# Side-chain swaps in a nanobody designed against AseR

The target was the HTH-type transcriptional repressor AseR from Thermodesulfobacteriota.

Target sequence (possibly a single domain): MREFLAVMKALSDENRVKILKLLQGRSLCVCEIRVALHIAQPTVSKHMKILERAGLVRHVKDGLWVNYEIADGVSSPYAASLLGSLRHWLSDVPEIEALAKSLSGIDRREICKK

Starting nanobody, numbered sequentially along the chain: QVQLVESGGGLVQAGGSLRLSCAASGSTDDLFAMGWYRQAPGKQRELVAVIDYTGNPYYADSVEGRSTISSDNAKNTVYLQLSSLKPEDTAVYYCNALVDADLASADAIEYWGQGTQVTVSS

A model of the two together, with the target as the first chain:
Amino acid sequence: MREFLAVMKALSDENRVKILKLLQGRSLCVCEIRVALHIAQPTVSKHMKILERAGLVRHVKDGLWVNYEIADGVSSPYAASLLGSLRHWLSDVPEIEALAKSLSGIDRREICKK
Amino acid sequence: QVQLVESGGGLVQAGGSLRLSCAASGSTDDLFAMGWYRQAPGKQRELVAVIDYTGNPYYADSVEGRSTISSDNAKNTVYLQLSSLKPEDTAVYYCNALVDADLASADAIEYWGQGTQVTVSS
Repeated sequence: MREFLAVMKALSDENRVKILKLLQGRSLCVCEIRVALHIAQPTVSKHMKILERAGLVRHVKDGLWVNYEIADGVSSPYAASLLGSLRHWLSDVPEIEALAKSLSGIDRREICKK
Repeated sequence: QVQLVESGGGLVQAGGSLRLSCAASGSTDDLFAMGWYRQAPGKQRELVAVIDYTGNPYYADSVEGRSTISSDNAKNTVYLQLSSLKPEDTAVYYCNALVDADLASADAIEYWGQGTQVTVSS
């Protein structure tokens, strides 16, 4: 019961759903997600920790970069099932379509120079 | 509940350096970021730097190139190295910790230290 509710609670936030939809396109660092969602960078870090603890995303370090990607679902059957469904859900929602389009305008080297 | 213990403030001459420390204790499992703010007399509190649970830092433009934030996760401690200090860096520096009180909640709980005075003389 606890593991199931943790996944459902992690998905019960508009920004966390948007983050998952963005990551379906490619891996992203926190500053790219910040620019796409127009929220503070510590707020993005909060969302990423919640999503990662629920088994929905994972991070990989590449030099100075911390990249997030959709988890492979090995750690949670609930996360695996919902990640699969989410690939098809919400794809026609105008906000989600706008987010997908906004990714093309983001260059990490210009916004994450630090 | 999280408790923050700050140290490292003091008086320093312009051009000098200082290292601030902040140790977190208590219910620290849900910390997702720690950082530093400062407030000069007559001014609003402003962000200096923050570091998240993965070690990824973020710096305010006002201190770009003159500060480094780092963390020691084993000790739940963050450090702020200030270099090339100027009299305008004189302020009370506050440690801040951000905690997720509920896994599903969008809200964060903020904990603040009591502040440590940094004074830069010319």

All structures and binding changes came from a predictive model's assessment of each variant's interface, and none was measured.

## 1. Positions 54 and 103

The first trial swapped the binder's T to G at position 54 in CDR2 and L to N at position 103 in CDR3. The variant ranked lower than the starting design, which remained the incumbent. T54 had rested against target H59 and V66 and formed a backbone hydrogen bond with K61, whereas glycine only grazed them. Position 103 made little contact before or after. The loosened CDR2 contacts may explain the decline, although the swaps were not separated.

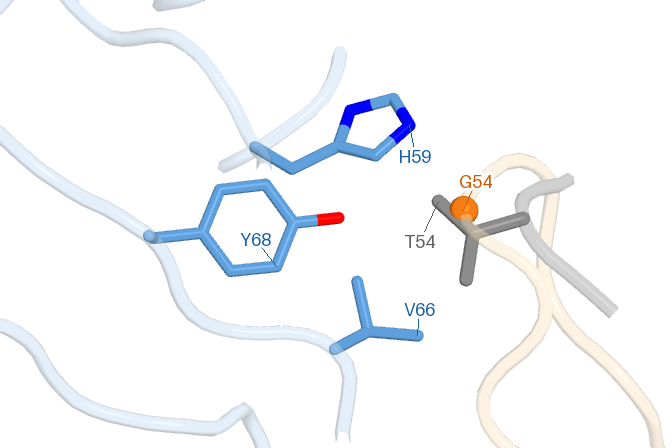
T to G at position 54, with the old side chain in gray, the new residue in orange and target H59, V66 and Y68 in blue. Only one of the repeated predictions is pictured each time, with dashes for its possible hydrogen bonds; some don't hold up in repeat predictions, and the text doesn't count them.

## 2. Positions 58 and 103

Y to Q at position 58 in CDR2 was paired with L to V at position 103. The modelled interaction grew stronger, and this variant became the incumbent. Q58 lay against target Q41, as the tyrosine had. Where leucine had only brushed target I50 and R53, valine packed against K9 and I50 and formed a backbone hydrogen bond with R16. CDR3 thus appeared better seated, but either swap could have contributed.

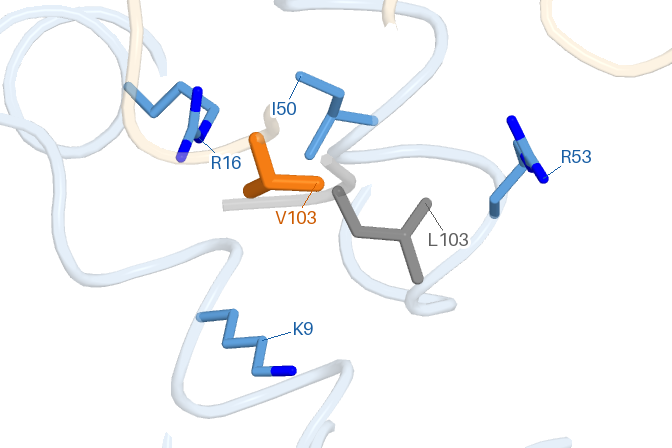
L to V at position 103, with target K9, R16, I50 and R53.

## 3. Position 57

Swapping P to I at position 57 in CDR2 was predicted to diminish binding sharply. Neither residue made much contact with the target, but binder Y53 lost its packing against target M48, as did binder V103 against target I50. Proline restricts the backbone, so it may have held the loop in a useful shape.

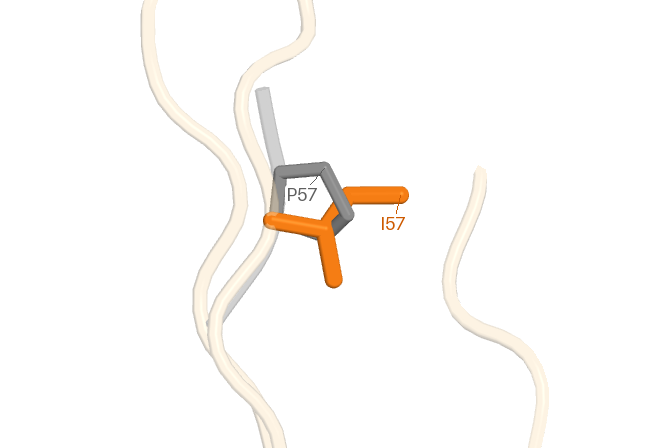
P to I at position 57, with no target residue close enough to be drawn.

## 4. Position 30

The predicted effect of D to K at position 30 in CDR1 was negative. The aspartate had formed a salt bridge with target R53, while the lysine scarcely met K49 or R53. Binder V103 also lost its packing against target I50. A positive side chain was probably a poor match for this basic patch.

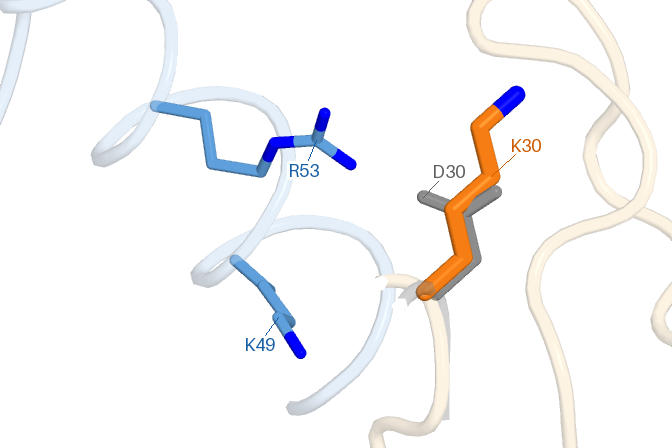
D to K at position 30, beside target K49 and R53.

## 5. Position 54

T to A at position 54 was predicted to boost binding, and it joined Q58 and V103 in the incumbent. Alanine still rested against target H59 but gave up threonine's contacts with V66 and K61. Elsewhere, binder D29 gained a backbone hydrogen bond to target R53, and binder F32 and N56 gained packing against target K49 and V30, respectively. Contacts with target K113 and K114 disappeared. A methyl group may have been enough to meet H59 while letting the neighbouring residues settle.

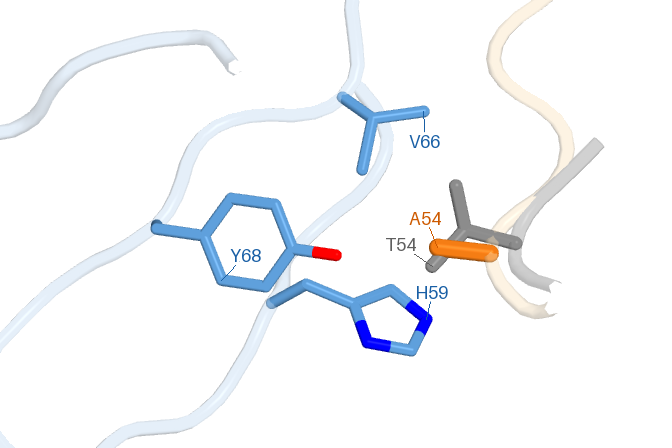
T to A at position 54, with target H59, V66 and Y68.

## 6. Positions 52 and 105

With D to N at position 52 in CDR2 and S to P at position 105 in CDR3, the design ranked far lower. D52 had hydrogen bonded to target S45, and S105 had made a backbone hydrogen bond with target K46. The variant could not be placed reliably, so its contacts were unknown. Either the lost charge or proline's constraint on the backbone could have been responsible.

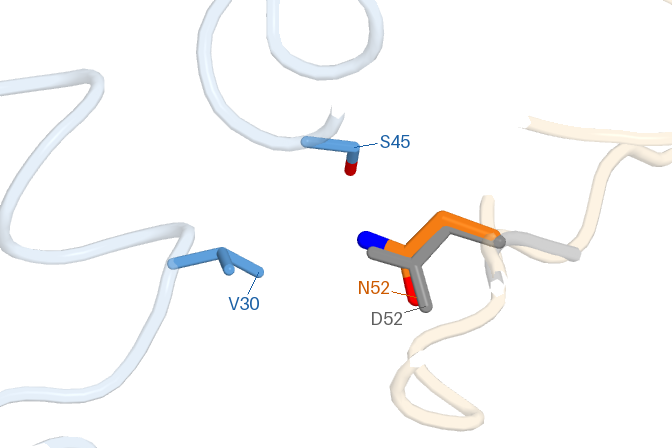
D to N at position 52 near target V30 and S45, with the variant laid onto the incumbent's pose.

## 7. Position 103

V to E at position 103 was predicted to be harmless but brought no gain, so valine stayed. Glutamate kept the backbone hydrogen bond to target R16 and the packing against I50, though not against K9. Binder F32 also lost its packing against target K49. Glutamate's methylene groups may have stood in for part of valine's nonpolar surface.

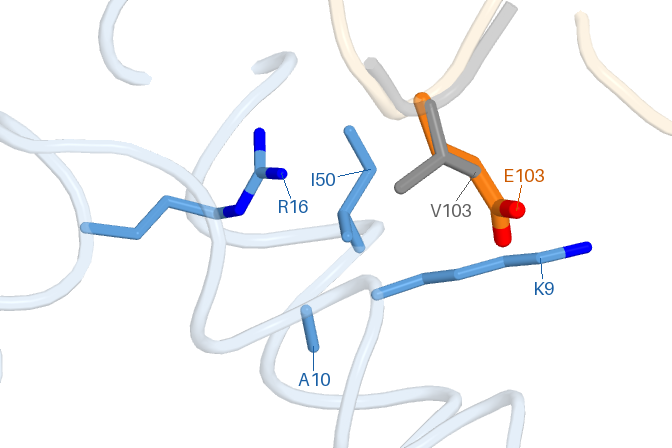
V to E at position 103, among target K9, A10, R16 and I50.

## 8. Positions 29 and 100

This trial combined D to N at position 29 in CDR1 with D to E at position 100 in CDR3, and the modelled interaction weakened. N29 lacked the aspartate's backbone hydrogen bonds to target K49 and R53. The longer E100 formed a salt bridge with target R53 in place of the one D100 had made with K46. Binder Y53 also lost its contacts with target M48. Keeping the charge at position 100 had not preserved its partner, though the cost could not be assigned to one swap.

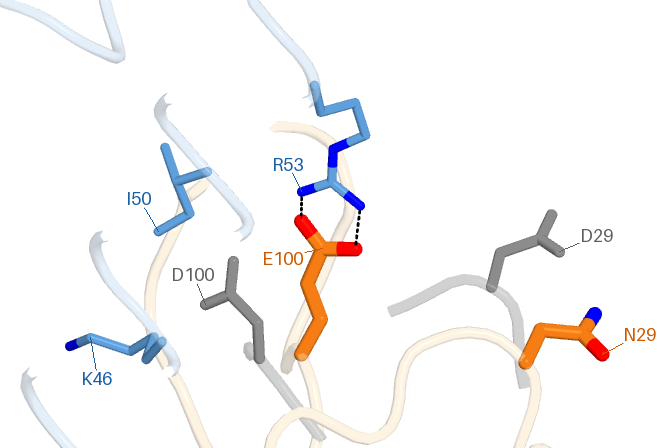
D to E at position 100 and D to N at position 29, with target K46, I50 and R53.

## 9. Position 104

A to Y at position 104 in CDR3 was predicted to be harmful. Alanine had made no consistent contact in the incumbent, whereas tyrosine packed against target A6 and K9 and formed a backbone hydrogen bond with R16. Despite further gains elsewhere, binder D29 lost its backbone bonds to target K49 and R53, and binder F32 left target S45. Accommodating the large ring seemed to come at the expense of CDR1.

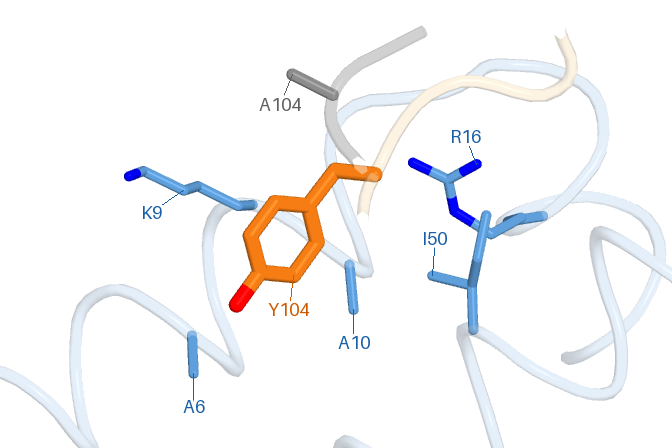
A to Y at position 104 near target A6, K9 and R16, with the old binder laid onto the new pose.

## 10. Position 32

The modelled interaction became much weaker after F to L at position 32 in CDR1. The phenyl ring had spanned target P42, S45, K46 and K49, but leucine reached only the lysines. Backbone hydrogen bonds from binder D29 to target R53 and from binder V103 to target R16 also vanished. Hydrophobicity alone appeared insufficient, and a broad, flat ring probably fitted this helix better.

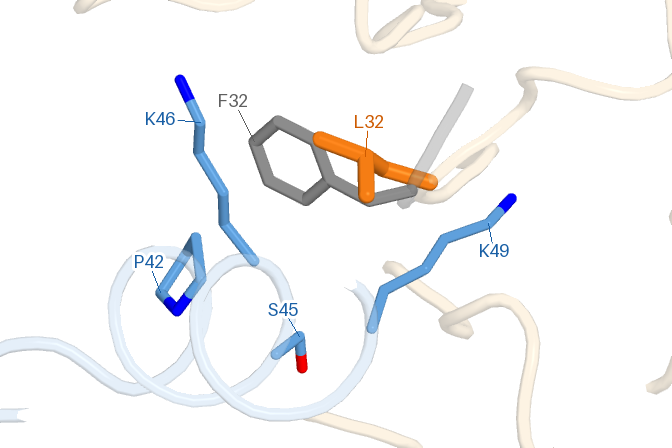
F to L at position 32, against target P42, S45, K46 and K49.

## 11. Positions 30 and 53

D to N at position 30, together with Y to F at position 53 in CDR2, had a strongly negative predicted effect. At position 30, the salt bridge to target R53 became a hydrogen bond. F53 still packed against target M48 and K49, but lacked tyrosine's hydrogen bonds to their backbone and to target E52 and Y68. Since both swaps largely preserved shape, the result pointed to the polar interactions, without showing which mattered more.

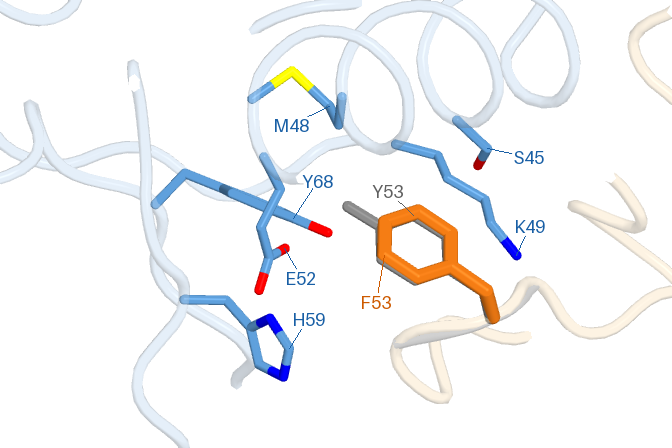
Y to F at position 53, with target M48, K49, E52 and Y68 among the residues drawn.

## 12. Positions 58 and 103

Q to Y at position 58 and V to L at position 103 restored the starting residues while retaining A54, and the variant ranked lower. Position 58 again met target Q41 either way. Leucine only skimmed target I50 and lost valine's contacts with K9 and R16, while binder S105 lost its backbone bond to target K46. This agreed with trial 2, but again tested the swaps only as a pair.

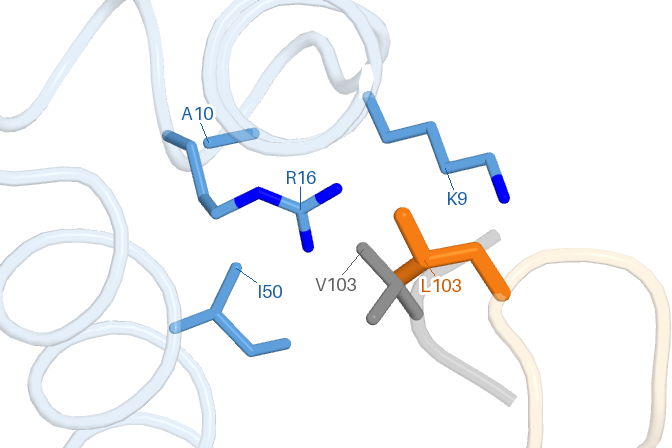
V to L at position 103, with target K9, A10, R16 and I50.

## 13. Positions 31 and 32

Adjacent CDR1 swaps, L to P at position 31 and F to R at position 32, were predicted to diminish binding. Proline lost the backbone hydrogen bond to target K49. Arginine lay along target K46 and K49 but no longer covered P42 or S45. Binder D29 also lost its backbone bonds, although binder D30 and D100 found new interactions with target K49. A distorted loop or added positive charge beside the lysines could have contributed.

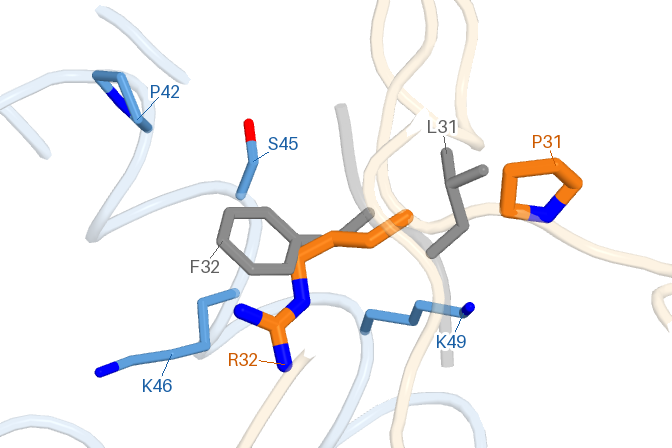
F to R at position 32 and L to P at position 31, with target P42, S45, K46 and K49.

## 14. Position 32

F to Y at position 32 left the ranking essentially unchanged, and the incumbent kept phenylalanine. Tyrosine retained the packing against target S45, K46 and K49, losing that against P42. Set beside the leucine result, this suggested that a six-membered aromatic ring suited the site and that contact with P42 was dispensable.

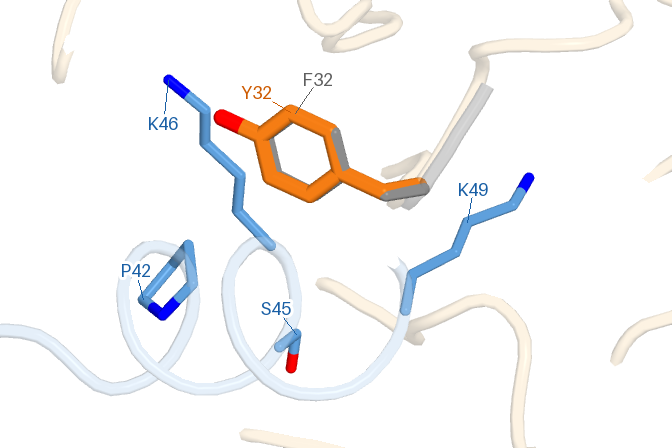
F to Y at position 32, against target P42, S45, K46 and K49.

## 15. Positions 32 and 54

Combining F to W at position 32 with A to K at position 54 was predicted to be very harmful. The binder adopted a different pose, in which neither new residue touched the target consistently. F32 had lain along the target helix from P42 to K49, and A54 against target H59. One or both replacements may have been too large for that arrangement.

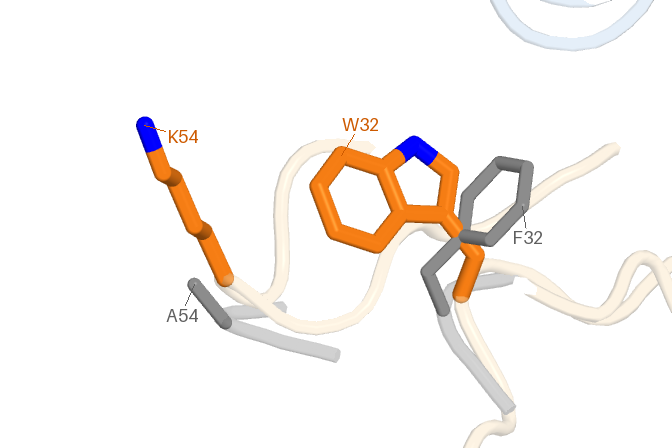
F to W at position 32 and A to K at position 54, with the old binder laid onto the new pose and no target residue near enough to be drawn.

## 16. Positions 32 and 53

The variant carrying F to L at position 32 and Y to T at position 53 ranked far lower. No dependable pose emerged, so new contacts could not be assigned. Threonine was probably too short to reproduce tyrosine's bonds to target M48, K49, E52 and Y68. However, L32 alone had already caused a large decline, leaving the share of T53 uncertain.

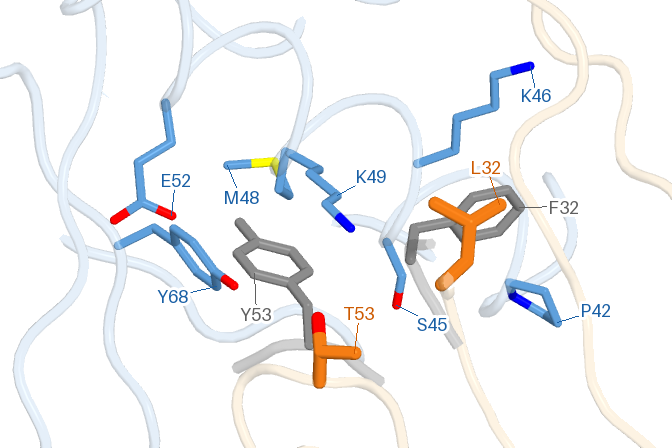
Y to T at position 53 and F to L at position 32, with target P42, S45, K46, M48, K49, E52 and Y68.

## 17. Positions 103 and 105

V to E at position 103 with S to T at position 105 had a neutral predicted effect, and neither was carried forward. E103 again kept the contacts with target R16 and I50, and T105 preserved the backbone hydrogen bond to target K46. Binder D29 lost its bond to target R53 without evident cost. These CDR3 positions may have tolerated the swaps because their hydrogen bonds ran through the backbone.

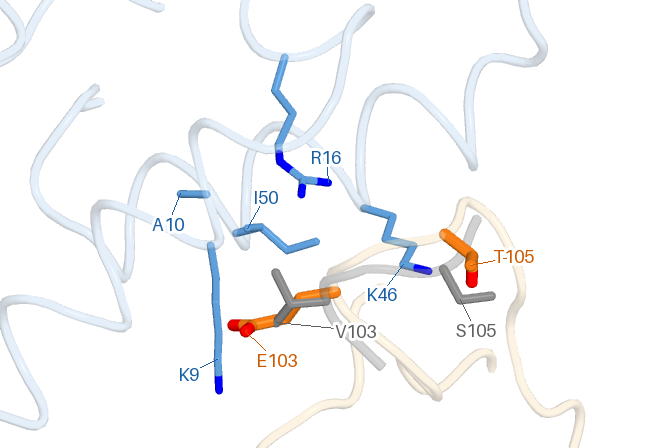
V to E at position 103 and S to T at position 105, with target K9, A10, R16, K46 and I50.

## 18. Positions 54 and 56

In CDR2, A to Q at position 54 and N to Y at position 56 greatly weakened the modelled interaction. A54 had packed against target H59, and N56 against target V30 and V66. The variant's placement was too uncertain to describe contacts. Both swaps added bulk, so crowding against the target's strands was a plausible but unconfirmed cause.

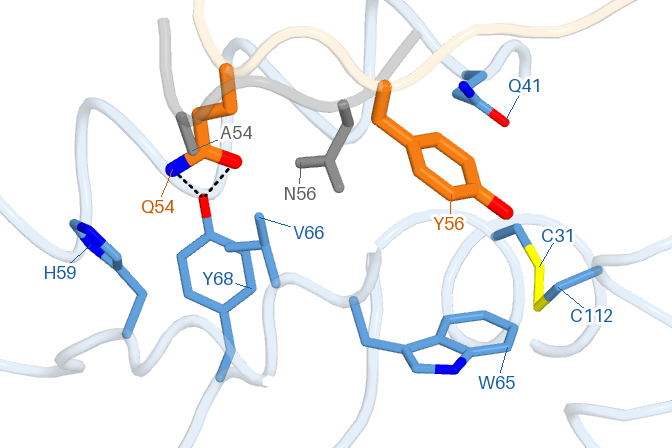
N to Y at position 56 and A to Q at position 54, with target residues including Q41, H59, W65, V66 and Y68.

## 19. Positions 32 and 107

F to P at position 32 and D to I at position 107 in CDR3 were predicted to diminish binding severely. Proline met target K46 and K49 but not P42 or S45, and I107 lost the backbone hydrogen bond to target K46. Binder L31 and V103 also lost their backbone bonds to target K49 and R16, respectively. Removing the aromatic ring probably contributed, though either swap could have disturbed the loops.

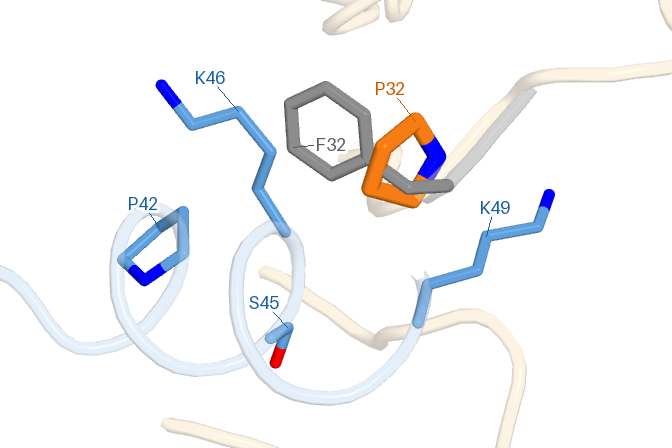
F to P at position 32, with target P42, S45, K46 and K49.

## The final design and the target's preferences

The best design was the incumbent from trial 5, carrying T to A at position 54, Y to Q at position 58 and L to V at position 103. It ranked far higher than the starting design, and its interface was predicted with moderate confidence.

Final sequence: QVQLVESGGGLVQAGGSLRLSCAASGSTDDLFAMGWYRQAPGKQRELVAVIDYAGNPQYADSVEGRSTISSDNAKNTVYLQLSSLKPEDTAVYYCNALVDADVASADAIEYWGQGTQVTVSS

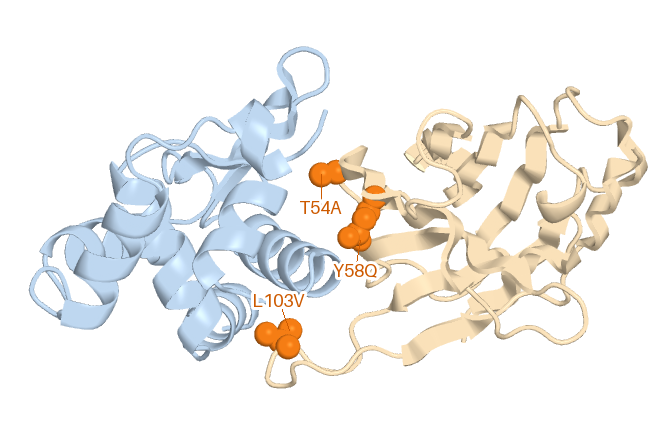
The whole final complex, with the target in pale blue, the binder in pale orange and the side chains that differ from the start as orange spheres.

The predictions favored a binder centred on the target helix bearing S45, K46, K49 and R53. Binder position 32 did best with F or Y lying along that helix. Around it, the preferred design had D30 paired with target R53, D100 paired with target K46, D52 bonded to target S45, and Y53 bonded to target E52, Y68 and the helix backbone. Of these polar residues, only D30 was swapped alone. Binder positions 29, 31, 105 and 107 added backbone hydrogen bonds.

On either side, the predictions favored a small alanine at binder position 54, the retention of P57, and Q58 together with V103. Position 103 also accepted E, which likewise met target R16 and I50, and position 105 accepted T alongside it.

They disfavored lysine at binder position 30, leucine at 32, isoleucine at 57 and a bulky tyrosine at 104, even though that tyrosine added contacts. Paired swaps argued more tentatively against large side chains at positions 54 and 56, new prolines in the contacting loops, and the removal of charges or the Y53 hydroxyl from the polar network.